# Substitutions in a nanobody against a Steinernema NTF2-related export protein

An isoleucine on a helix of the target, the NTF2-related export protein of Steinernema, marks the spot where the nanobody's CDR2 and CDR3 loops meet. It belongs to a hydrophobic patch bordered by acidic and basic side chains. All structures and binding effects described here come from computation, not from experiment.

Target sequence: MAAASALTKEDEEVCQSTNEFVKIYHKTVDQNRSRLNHLYCLQKATLVWNGTPVEGPDDIQAFWEKLPTSTHRMNTLDAQKMVVPNMDGILITITGNVTFDGPAGDHVFTHSLVLEKEDGIYKVRSDQYRFLD

Starting nanobody: QVQLQESGGGLVQAGGSLRVSCAASGRPFSDLSVAWFRQAPGKEREFLAAMGFDETTQYGDSVRGRFTISRDYAKNSVDLQLDGLRPEDTAVYYCAAGRGYVVRTYPERYAYWGQGTQVTVSS

Numbering runs sequentially along each chain rather than by an antibody scheme, and the target's isoleucine is I24. Substitutions are always in the binder. Each variant is compared with the reference, the best design up to that point.

## Y101I

Can isoleucine stand in for this CDR3 tyrosine?

Result: Y101I is predicted to be strongly deleterious. The tyrosine lies against target F21, I24, L39 and I121 and hydrogen-bonds to the backbone of target Y122. With isoleucine, no reliable binding pose emerges. The shorter side chain probably cannot fill the same space, and it has no hydroxyl to offer.

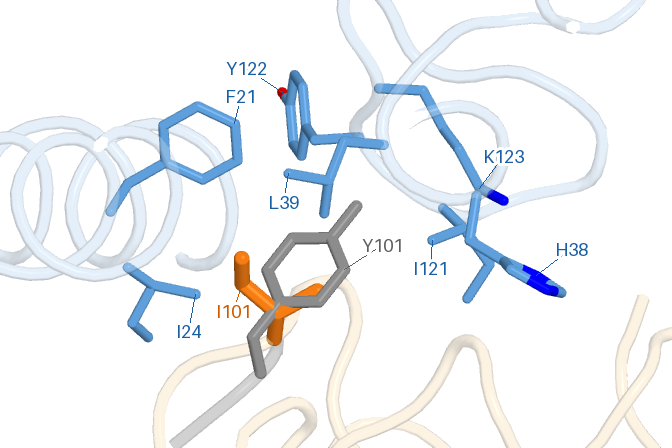
Y101I near target F21, I24, L39 and Y122, with the old side chain in gray, the new one in orange and target residues in blue. The close-ups each come from a single predicted structure, whose polar contacts are dashed; only those that persist from model to model count as bonds in the text.

## D31S

What happens when this CDR1 aspartate becomes serine?

Result: The substitution is predicted to be neutral, and the reference stays. Aspartate forms a hydrogen bond with target H38 and a salt bridge with K123, whereas serine only grazes these residues and I121. New contacts may compensate: binder S30 hydrogen-bonds to target H38, and framework Y73 rests against target R35.

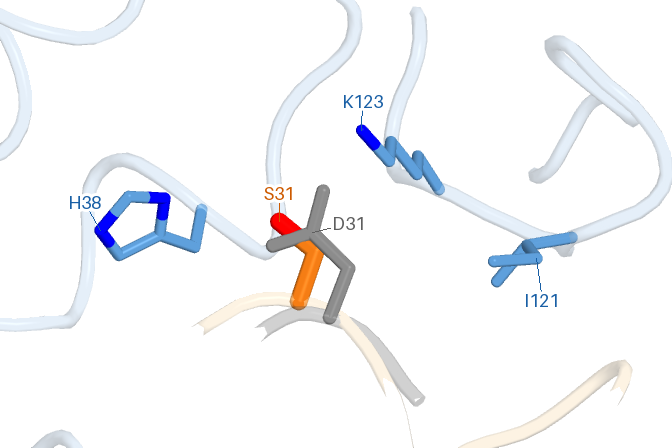
D31S beside target H38, I121 and K123.

## D54Y

How does tyrosine fare in place of this CDR2 aspartate?

Result: The predicted effect is strongly negative. D54 touches target I24 and K27 and pairs with the lysine's positive charge, while the variant cannot be placed with confidence. Loss of the charge, the bulk of the ring or both could be responsible.

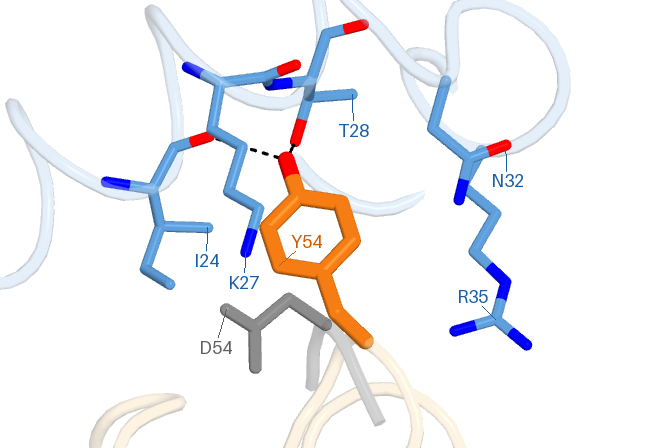
D54Y with target I24, K27, T28 and R35.

## F53M

What does methionine do in place of this CDR2 phenylalanine?

Result: It is predicted to be highly deleterious. F53 nestles among target I24, R35, H38 and L39, and its backbone hydrogen-bonds to R35. The variant has no dependable pose. Methionine is hydrophobic too, but its flexible chain is probably a poor match for a surface that accommodates a flat, rigid ring.

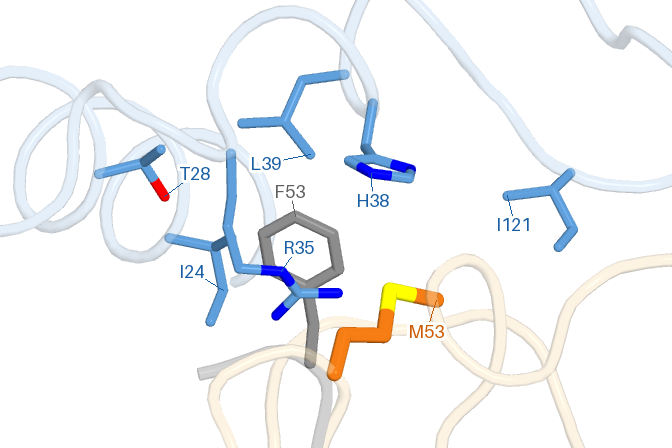
F53M laid onto the reference pose, near target I24, R35, H38 and L39.

## F53Q

How does glutamine behave at the same position?

Result: F53Q has a large negative predicted effect. The ring that contacts target I24 and L39 is gone, and the model settles on no clear complex. A polar amide would likely pay a price for leaving water to sit beside these nonpolar side chains.

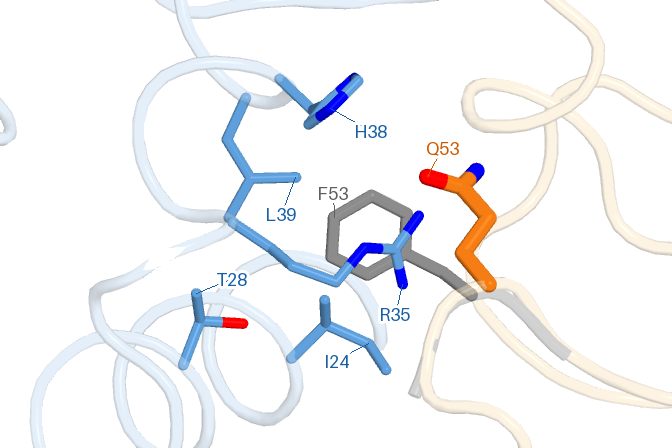
F53Q superimposed on the reference pose, with target I24, R35, H38 and L39.

## R104T

What follows from replacing this CDR3 arginine with threonine?

Result: R104T is predicted to be strongly beneficial, and the variant becomes the reference. Arginine forms a salt bridge with target E20, whereas threonine makes no lasting contact with the target. Elsewhere, binder S30 gains a hydrogen bond to target R35. These contacts do not readily explain so large a gain, but they show that a residue forming a salt bridge is not always worth keeping.

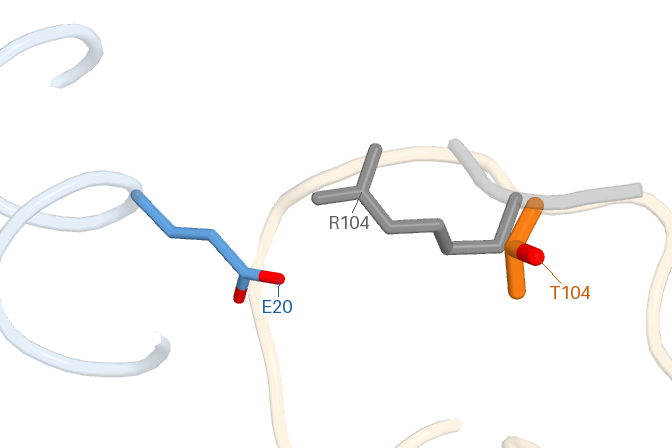
R104T and target E20.

## F53S + R109S

What is the effect of serine at both CDR2 position 53 and CDR3 position 109?

Result: Together, the substitutions are predicted to be strongly deleterious. In the reference, F53 sits against target I24, R35, H38 and L39, and R109 forms a salt bridge with target E20. The variant yields no trustworthy pose. Earlier results make the missing ring a plausible cause, though the share due to R109S cannot be separated.

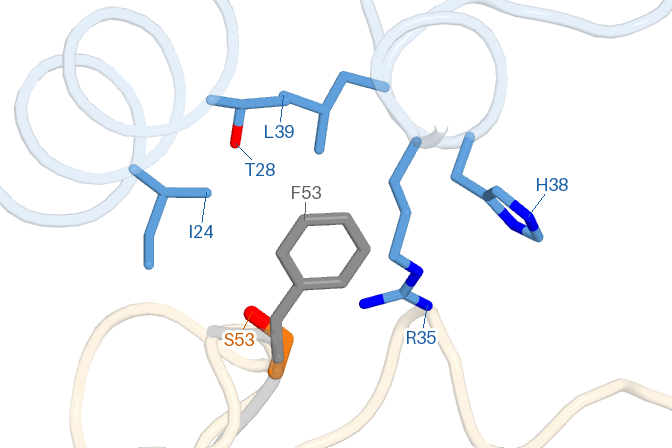
F53S laid onto the reference pose, beside target I24, R35, H38 and L39.

## D31Y

Does tyrosine suit CDR1 position 31?

Result: Its predicted effect is large and negative. Tyrosine leans on target H38, I121 and K123 and hydrogen-bonds to K123, but gives up aspartate's salt bridge and its bond to H38. Hydrogen bonds from binder R27 to the target D119 backbone and from binder S30 to target R35 also disappear. Binder F53 now touches target T28, and framework R71 nears the like charge of target R35. The bulky ring seems to shift the surrounding interface.

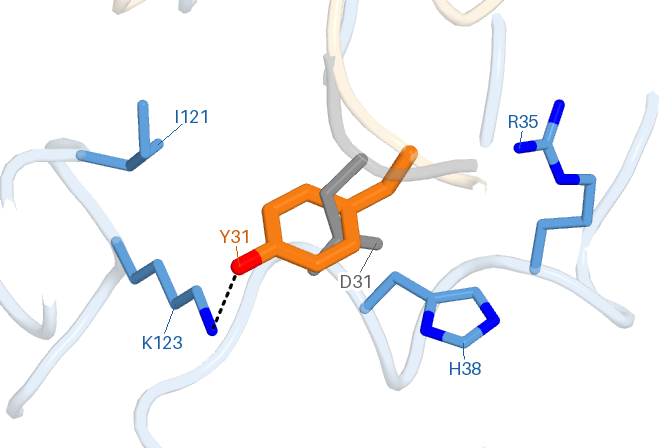
D31Y among target R35, H38, I121 and K123.

## D31W

And what of tryptophan at that position?

Result: D31W is also predicted to be highly deleterious. Aspartate's polar links to target H38 and K123 give way to an uncertain pose. Since serine is tolerated here, size is a likelier explanation than the loss of charge alone.

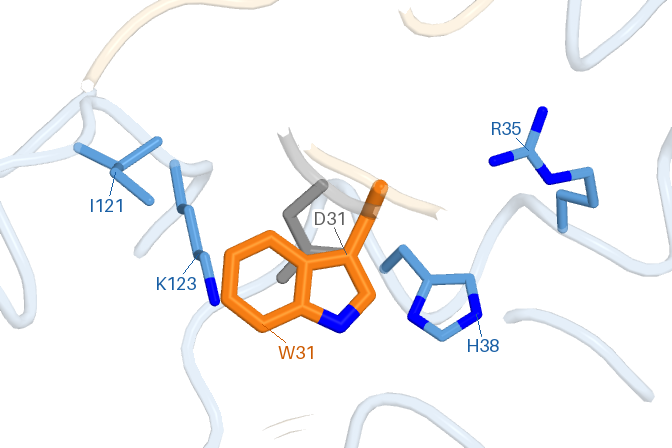
D31W with target R35, H38, I121 and K123.

## F53H + Y101W

What happens when these CDR2 and CDR3 aromatics are exchanged for other rings?

Result: The pair has a strongly negative predicted effect. Both original rings contact target I24 and L39, and no convincing complex forms with their replacements. Histidine is smaller and more polar than phenylalanine, while tryptophan is larger than tyrosine and lacks its hydroxyl. Either change, or both, could spoil the fit.

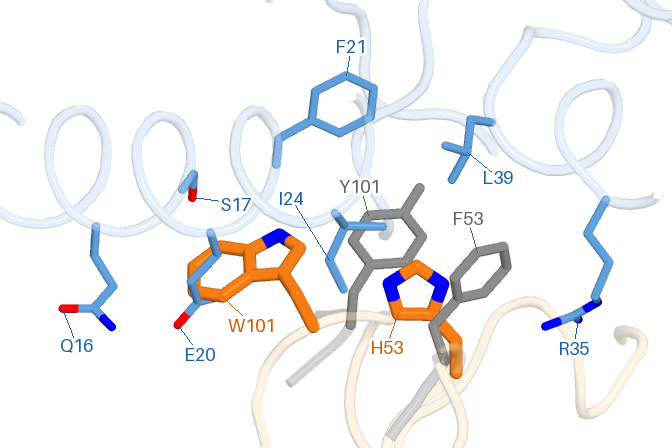
F53H + Y101W superimposed on the reference pose, near target F21, I24, R35 and L39.

## Y101L

How does leucine perform at CDR3 position 101?

Result: Leucine is predicted to be strongly deleterious. The pose becomes unreliable, as it does with isoleucine. Hydrophobicity alone appears insufficient to replace a tyrosine that both covers the patch around target F21 and reaches the backbone of Y122.

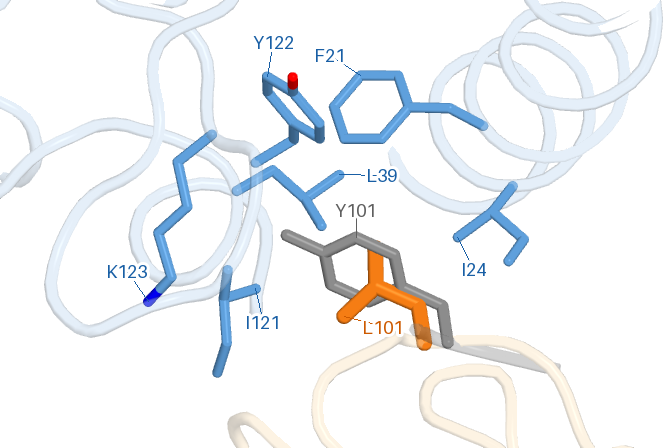
Y101L beside target F21, I24, L39, I121 and Y122.

## R99A

What comes of trimming this CDR3 arginine to alanine?

Result: The predicted effect is negative. R99 lies near the like charge of target K117, and alanine has no persistent target contact. Removing that repulsion might seem helpful, but binder R27 loses its hydrogen bond to the target D119 backbone, and binder S30 loses one to target R35. The cost may therefore be indirect, through the way the loops are seated.

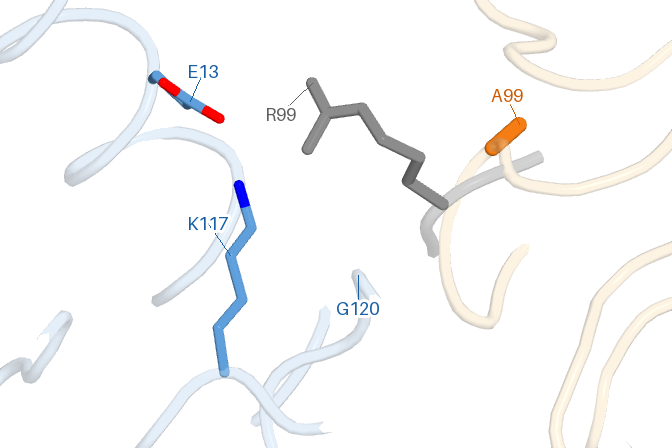
R99A with target E13, K117 and G120.

## R27H

How does histidine compare with arginine at this CDR1 position?

Result: R27H is predicted to be deleterious. Arginine lies along target D119 and hydrogen-bonds to its backbone, whereas histidine only brushes D119 and I121. A hydrogen bond from binder S30 to target R35 is lost as well. Shorter and mostly uncharged, histidine is probably less suited to this acidic target loop.

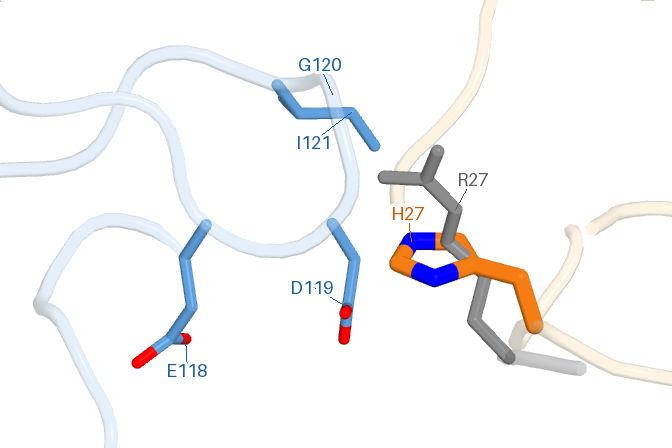
R27H near target E118, D119, G120 and I121.

## P28T

What changes when the neighboring CDR1 proline becomes threonine?

Result: The predicted effect is positive, and P28T joins R104T in the reference. Proline has no stable target contact, while threonine rests against target D119. Binder R27 gives up its packing and backbone hydrogen bond there and contacts target L42. Removing proline's constraint on the backbone may let CDR1 settle more comfortably.

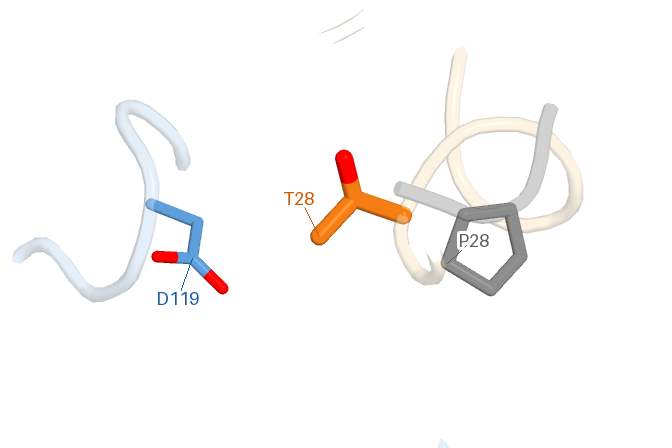
P28T next to target D119.

## F53L

Can leucine take over from phenylalanine at CDR2 position 53?

Result: This substitution is predicted to be highly deleterious. Phenylalanine's fit against target I24, R35, H38 and L39 is replaced by no well-defined pose. Taken with methionine, leucine suggests that the ring's shape and area matter in addition to its nonpolar character.

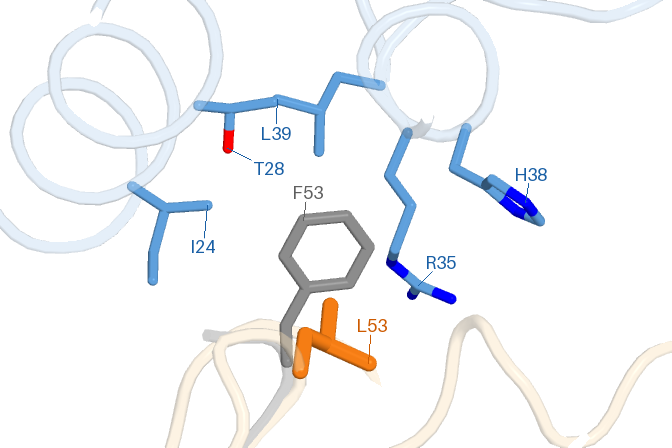
F53L laid onto the reference pose, with target I24, R35, H38 and L39.

## D31L

What does leucine do at CDR1 position 31?

Result: A strongly negative effect is predicted. D31 touches and hydrogen-bonds to target H38 and pairs with K123, but the leucine variant cannot be positioned reliably. Leucine adds bulk with no polar group for those partners, which fits a preference for small, polar residues here.

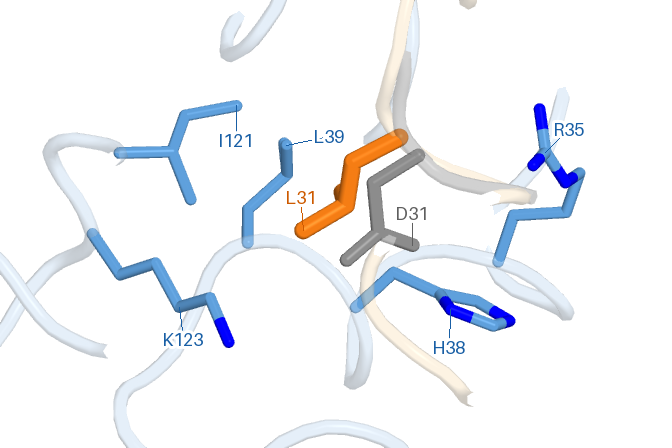
D31L among target R35, H38, L39 and K123.

## R27Y + T28R

How does CDR1 respond to tyrosine at position 27 with arginine at 28?

Result: The combination is predicted to be strongly deleterious. R27 contacts target L42 and forms salt bridges with E118 and D119, while tyrosine offers a hydrogen bond to the D119 backbone. At binder position 28, threonine's contact with target D119 is traded for an arginine against target H38, close to the positive K123. Lost attraction and new repulsion may both contribute.

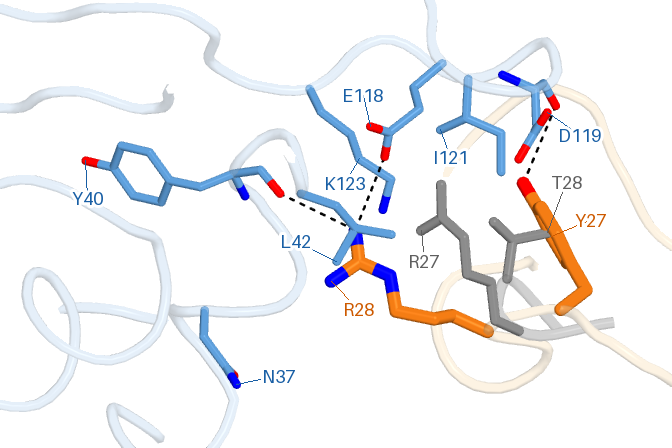
R27Y + T28R near target L42, E118, D119 and K123.

## G98R + G100R

What happens when these two CDR3 glycines become arginines?

Result: The pair is predicted to be beneficial and is carried into the reference. Position 98 has no consistent target contact before or after. G100 only skims target I121, whereas R100 forms a salt bridge with target E20. Binder R99 now lies against target D119 and hydrogen-bonds to its backbone, and binder R27 contacts target H38. The new charge pair and a reseated loop may both help, but neither substitution is tested alone.

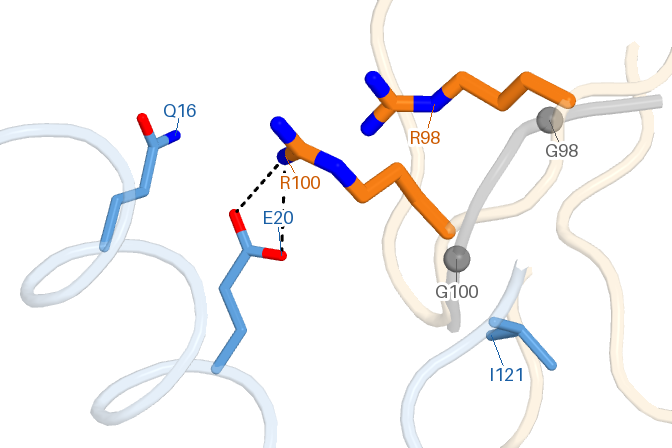
G98R + G100R with target Q16, E20 and I121.

## P28T + G98R + G100R + R104T

The best design overall carries these four substitutions. Relative to the starting nanobody, their combined effect is predicted to be strongly beneficial, and the interface is modelled with confidence.

Final nanobody: QVQLQESGGGLVQAGGSLRVSCAASGRTFSDLSVAWFRQAPGKEREFLAAMGFDETTQYGDSVRGRFTISRDYAKNSVDLQLDGLRPEDTAVYYCAARRRYVVTTYPERYAYWGQGTQVTVSS

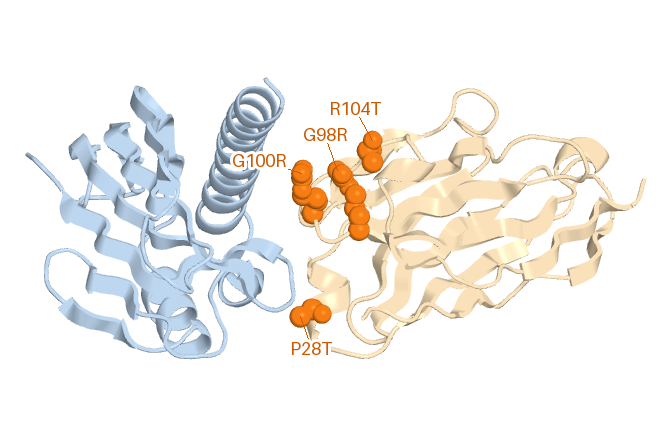
The whole final complex, with the target in pale blue, the binder in pale orange and side chains that differ from the start as orange spheres.

## What this target wants from a binder

The predictions favor an aromatic core of binder F53 and Y101 over target I24 and L39, with the tyrosine also bonding to the target Y122 backbone. Every variant that replaces either ring fares far worse, although other aromatics are tried only as a pair. Beside this core, binder V102 touches target E20 and I24 but is never varied.

At the rim, the predictions favor aspartate over tyrosine at binder position 54, opposite target K27, and a small polar residue, aspartate or serine, at position 31, near target H38 and K123. In CDR1, arginine at 27 and threonine at 28 make the best combination tried. In the final model, binder T28 and R99 engage target D119, binder R100 pairs with target E20, and binder S30 and Y73 hold target R35. Threonine is preferred to arginine at 104, so positive charge appears useful only in the right places.

The changes to avoid, on these predictions, are replacing the core rings, putting bulky side chains at 31 or 54, trimming R99 to alanine, and exchanging R27 for histidine or combining R27Y with T28R.